Q: The target is a fumarylacetoacetase-like C-terminal domain-containing protein from Bdellovibrionales.

Target sequence: MSSQNSNNISRNIWAVGRNYANHARELNNEIPTTPVFFLKSGNCLETNSVIHLPTWSAEVHYELELALWLDENLSYSHFTLALDLTARDAQNQAKAKGLPWTLAKSFKGSCPIAPWVNLQEIESLDSLNFELFINKRSVQRGQSQDMIFKPQELLEYAKNHFPITAHDILLTGTPEGVGALRSGDSLDAILQSEDREILTCHWDVI

Starting minibinder: MSPLRRAANRLLRRVRRRFPLTSEHVIFFRIATHRVGEDGSKEFAREFIGEYPGFNPRQKAQVLAILLEELARVQ

A: All structures and binding effects discussed here are computed predictions, not measurements.

Q: With the starting design as the template, the first substitution is glutamate 51 to aspartate. Binder Glu51, in helix 3, rests against target Lys136 and forms a salt bridge with it. What happens?

A: Predicted binding is essentially unchanged, so the template stays. Asp51 still touches the lysine but loses the salt bridge, which suggests that this charge pair contributes little.

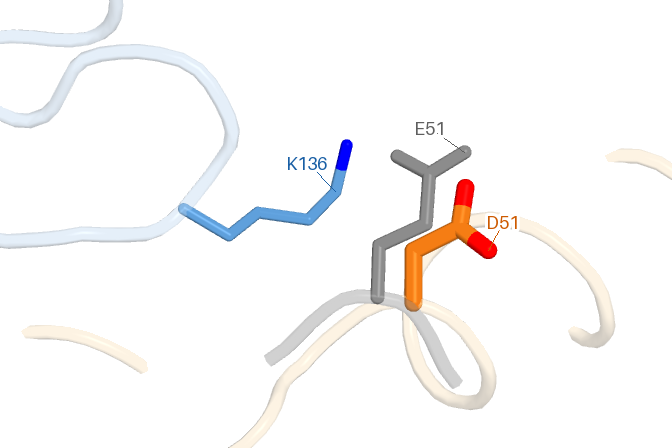
Binder glutamate 51 to aspartate beside target Lys136, with the old side chain gray, the new one orange and the target blue. Dashes in these pictures mark polar contacts in a single prediction; some don't hold up in repeat predictions, and the text doesn't count them.

Q: Binder Glu24, in helix 2, lies against target Phe133, near the like charge of target Glu131. What about glutamate 24 to asparagine?

A: This mutant is predicted to bind far worse, and no reliable bound arrangement emerges. Glutamate's contact with the aromatic ring may matter more than relief from charge repulsion.

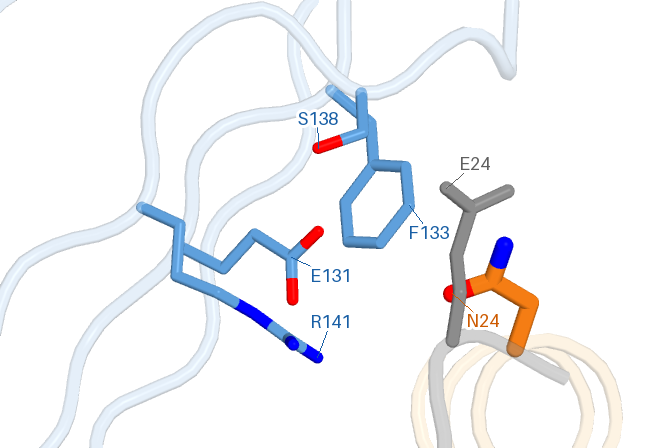
Binder glutamate 24 to asparagine, with target Glu131, Phe133, Ser138 and Arg141.

Q: And arginine 30 to methionine? Binder Arg30, in helix 2, touches target Ile190 and Glu197, forming a salt bridge with the latter.

A: That is expected to reduce affinity. The mutant's placement is uncertain, but methionine keeps a long nonpolar chain, so the loss of arginine's charged, hydrogen-bonding tip is a plausible cause.

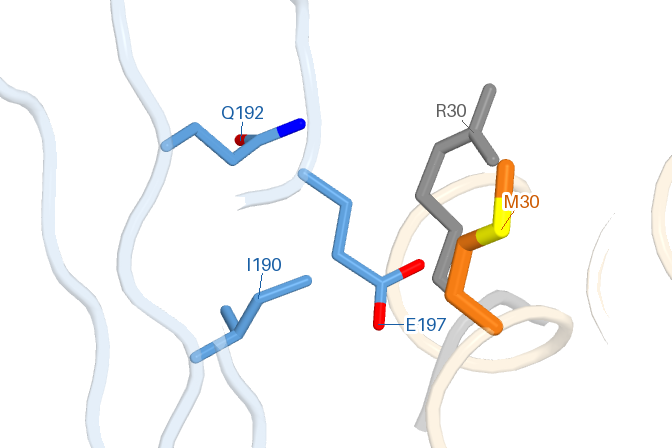
Binder arginine 30 to methionine, with target Ile190, Gln192 and Glu197.

Q: Further along that helix, Arg35 contacts target His202 and makes a salt bridge with target Asp188. How does arginine 35 to asparagine fare?

A: It is predicted to bind worse, with no dependable model of the complex. A short, neutral amide probably cannot replace arginine's reach or its attraction to the aspartate.

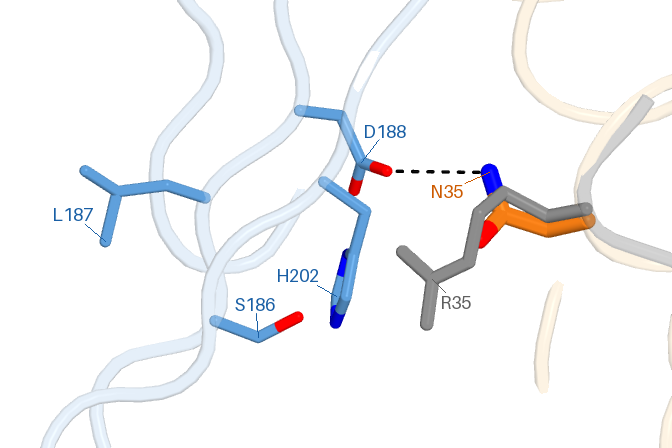
Binder arginine 35 to asparagine, with target Ser186, Asp188 and His202.

Q: Back at binder Glu24, which leans on target Phe133, what does glutamate 24 to glycine do?

A: Affinity is expected to fall, and the binding geometry is unresolved. Glycine has no side chain to offer the ring, and its flexibility may also weaken the helix.

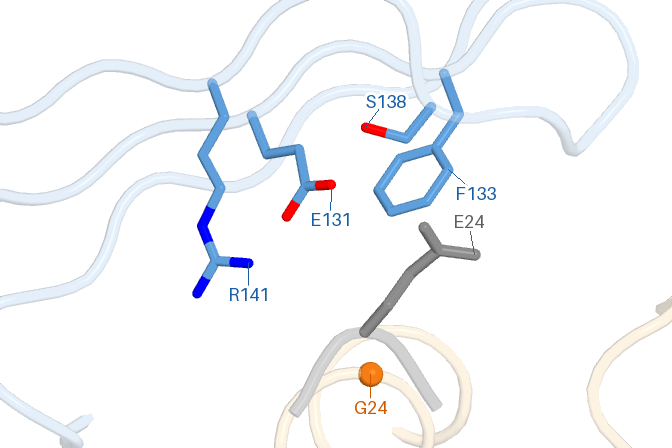
Binder glutamate 24 to glycine, with target Glu131, Phe133, Ser138 and Arg141.

Q: Binder His34, in helix 2, hydrogen-bonds to target Glu197 and sits against both it and target Thr200. What follows from histidine 34 to lysine?

A: The prediction is much worse binding, without a trustworthy pose. Although lysine could pair with glutamate, the site seems to prefer the shape and hydrogen-bond geometry of the compact ring.

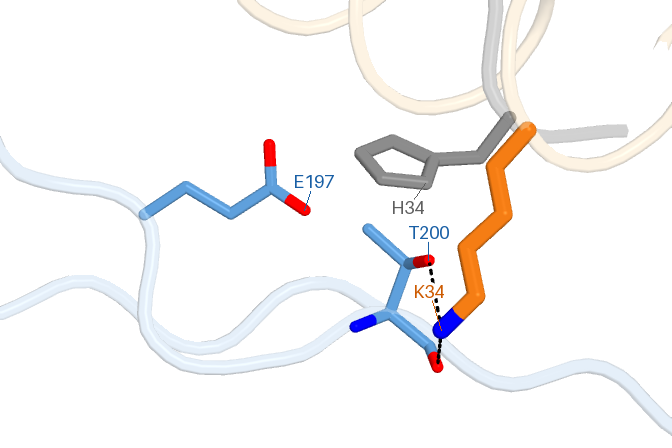
Binder histidine 34 to lysine, with target Glu197 and Thr200.

Q: Next is isoleucine 31 to tyrosine. Binder Ile31, in the same helix, nestles among target Phe133, Asp188 and Ile190.

A: This substitution is expected to reduce affinity sharply. The binder cannot be placed with confidence, perhaps because tyrosine is too bulky for the space between the helix and the target's strands.

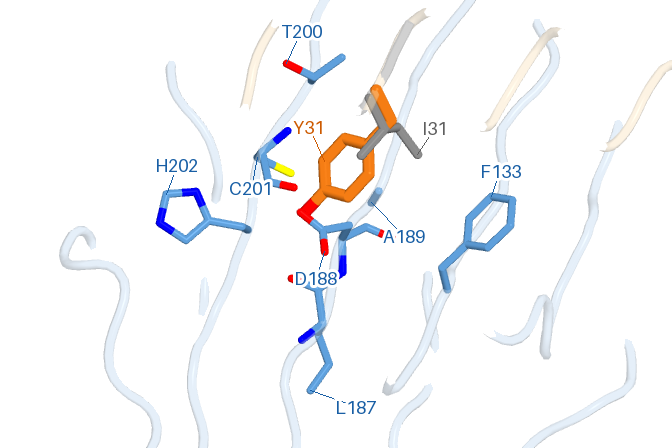
Binder isoleucine 31 to tyrosine, overlaid on the template's pose, with target Phe133, Asp188, Ala189 and Thr200.

Q: In helix 1, binder Arg5 donates a hydrogen bond to the backbone of target Glu197. What about arginine 5 to tyrosine?

A: The mutant is predicted to bind far worse, and its contacts are uncertain. A rigid ring presumably cannot reach that backbone as a flexible polar chain can.

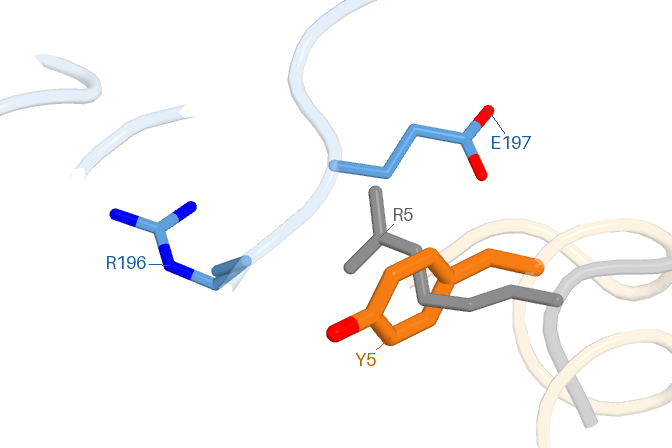
Binder arginine 5 to tyrosine, with target Arg196 and Glu197.

Q: What does arginine 35 to glutamate do, where the binder's arginine pairs with target Asp188 and touches target His202?

A: A large loss of affinity is expected, with no well-defined complex. Placing a negative charge beside the aspartate likely turns attraction into repulsion, which would explain why neutral asparagine costs less.

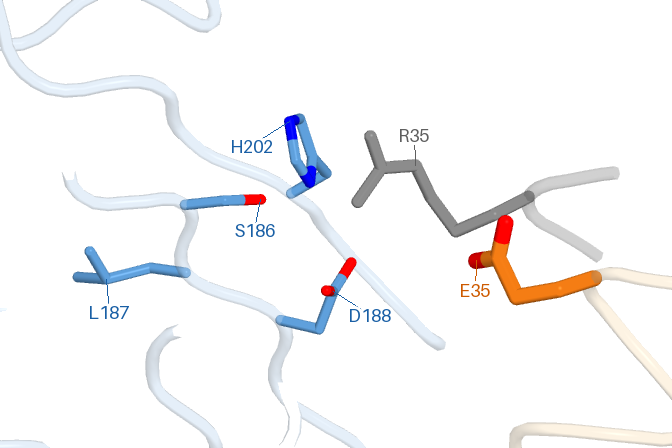
Binder arginine 35 to glutamate, with target Ser186, Asp188 and His202.

Q: And arginine 5 to glutamine, at the binder position that hydrogen-bonds to the backbone of target Glu197?

A: This mutant is predicted to bind better and becomes the template. Gln5 keeps the backbone hydrogen bond, while binder Arg35 loses its packing against target Asp188. The contacts do not explain the gain, though removing a positive charge near target Arg196 might help.

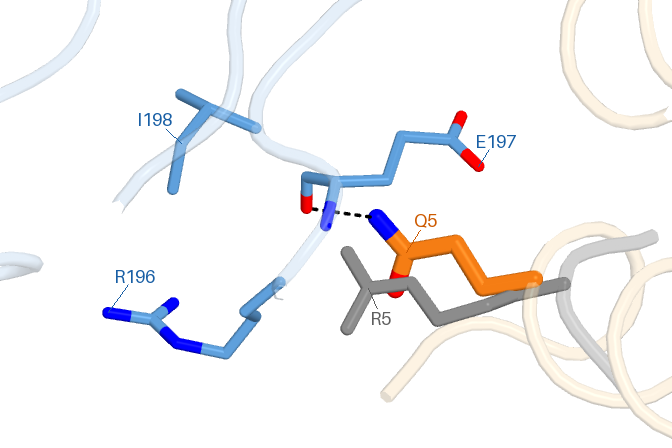
Binder arginine 5 to glutamine, with target Arg196, Glu197 and Ile198.

Q: Binder Phe28, in helix 2, only grazes target Lys136. How does phenylalanine 28 to tyrosine compare with the new template?

A: It is predicted to bind worse. Tyr28 also just brushes the lysine, but binder Glu24 loses contact with target Phe133, and binder Tyr52 with target Lys136. The added hydroxyl may nudge neighboring side chains out of place.

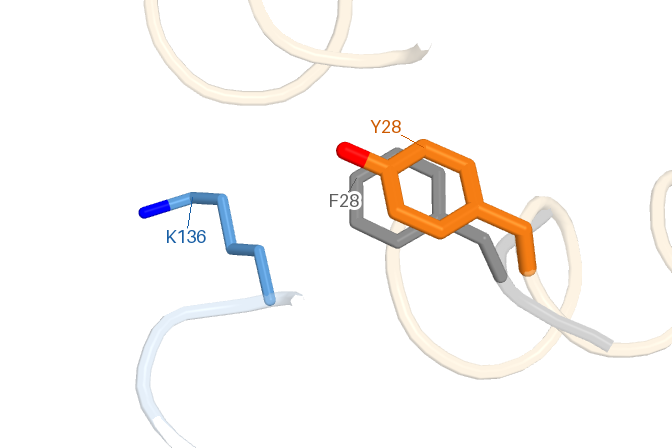
Binder phenylalanine 28 to tyrosine, with target Lys136.

Q: Binder Phe48, in helix 3, lies against target Lys136. What comes of phenylalanine 48 to glutamate?

A: That is expected to reduce affinity greatly, and no convincing pose results. The ring probably covers the lysine's hydrocarbon stem and may support the binder's fold, roles that an opposite charge cannot fill.

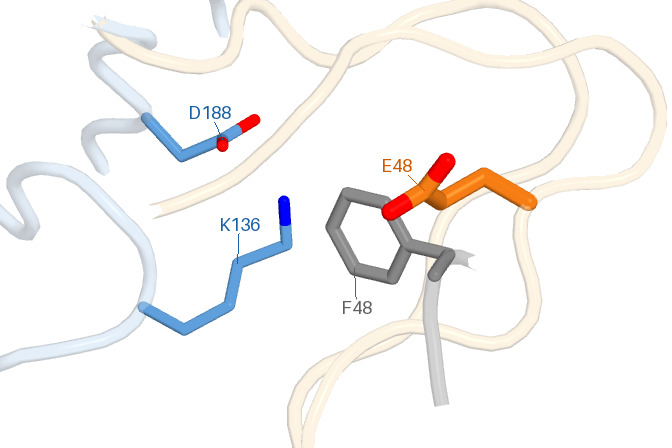
Binder phenylalanine 48 to glutamate, overlaid on the template's pose, with target Lys136 and Asp188.

Q: What about phenylalanine 29 to leucine? Binder Phe29, in helix 2, has no consistent contact with the target.

A: The mutant is predicted to bind far better, so Leu29 joins Gln5 in the template. Leucine makes no lasting target contact either, but binder Arg35 regains its packing against target Asp188. The effect looks indirect, possibly through how the binder's helices settle together.

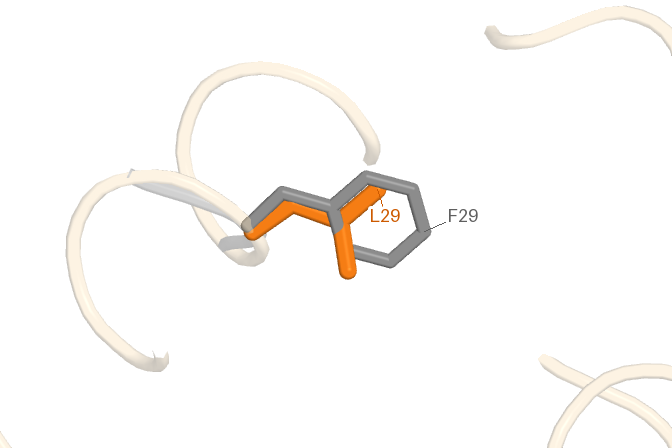
Binder phenylalanine 29 to leucine, with no target residue near enough to be drawn.

Q: Binder Ile27, also in helix 2, touches target Phe133 and Ile190. What does isoleucine 27 to alanine do?

A: It is expected to enhance affinity greatly and is carried into the template. Ala27 keeps only the contact with target Phe133. Binder Arg30 trades its salt bridge with target Glu197 for hydrogen bonds to target Gln192 and the backbone of target Asp195. Binder Gln5 now rests against target Glu197 instead of bonding to its backbone. The smaller side chain may let the helix seat itself more favorably.

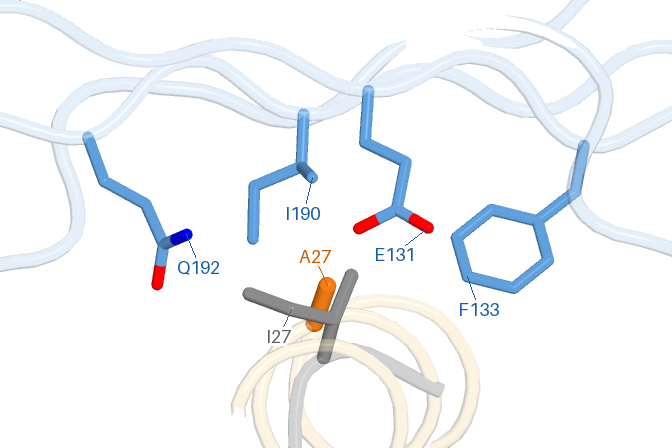
Binder isoleucine 27 to alanine, with target Glu131, Phe133, Ile190 and Gln192.

Q: Binder Arg30 now has those hydrogen bonds and still touches target Ile190 and Glu197. How does arginine 30 to valine fare?

A: Predicted binding is worse. Val30 preserves the packing against both residues but loses the hydrogen bonds. As with methionine, nonpolar contact alone appears insufficient.

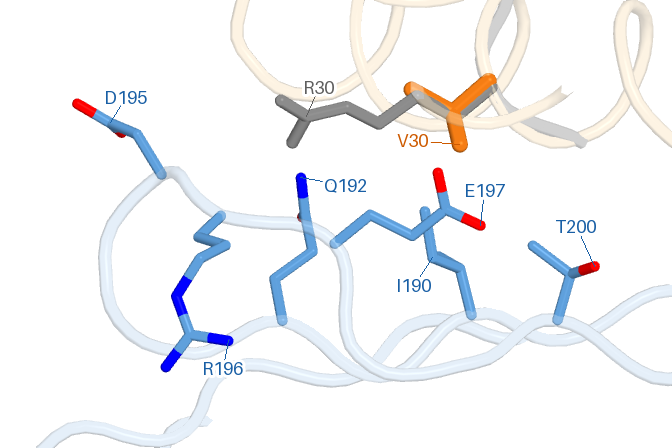
Binder arginine 30 to valine, with target Ile190, Gln192, Asp195 and Glu197.

Q: And arginine 30 to aspartate, replacing the same side chain that reaches target Ile190, Gln192, Asp195 and Glu197?

A: This mutant is predicted to bind far worse, and its position on the target is unclear. Aspartate cannot donate arginine's hydrogen bonds and is probably repelled by the nearby acidic residues.

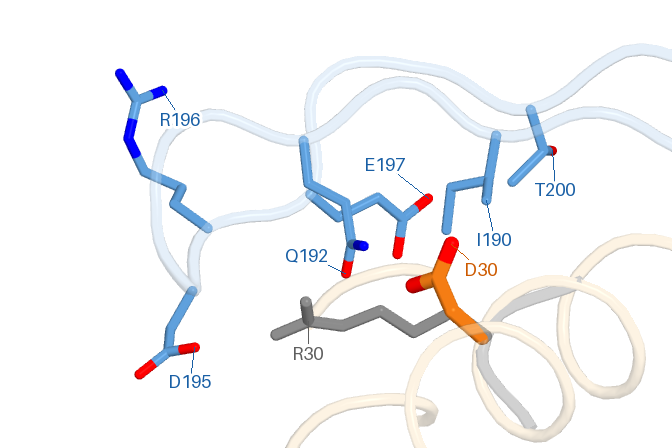
Binder arginine 30 to aspartate, overlaid on the template's pose, with target Ile190, Gln192, Asp195 and Glu197.

Q: Which design comes out best overall?

A: The template combining arginine 5 to glutamine, phenylalanine 29 to leucine and isoleucine 27 to alanine, which is predicted to bind far better than the starting design.

Its sequence is: MSPLQRAANRLLRRVRRRFPLTSEHVAFLRIATHRVGEDGSKEFAREFIGEYPGFNPRQKAQVLAILLEELARVQ

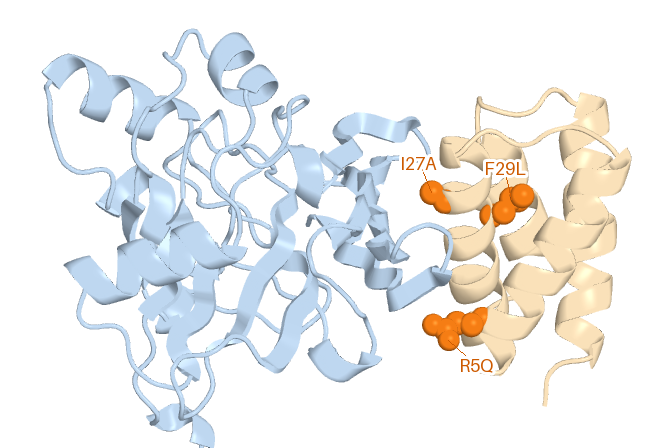
The final complex, with the target pale blue, the binder pale orange and the substituted binder side chains Gln5, Ala27 and Leu29 as orange spheres.

Q: What does this target want from a binder?

A: The predictions favor a helix laid across the target's strands, with modestly sized nonpolar side chains at the center: binder Ala27 against target Phe133, and binder Ile31 against target Phe133 and Ile190. Around them, they favor hydrogen-bond donors: binder Arg30 for target Gln192 and the Asp195 backbone, binder His34 for target Glu197, and positively charged binder Arg35 for target Asp188.

At the edges, the preferred binder residues are a neutral, flexible Gln5, Glu24 despite its acidic neighbor, and an aromatic Phe48 against target Lys136. The salt bridge from binder Glu51 seems dispensable, whereas binder Leu29 is favored even without steady target contact.

On the binder, the predictions argue against acidic residues at 30, 35 and 48, tyrosine at 5, 28 and 31, lysine at 34, and asparagine or glycine at 24. They also disfavor trading the arginines at 30 and 35 for shorter, uncharged side chains.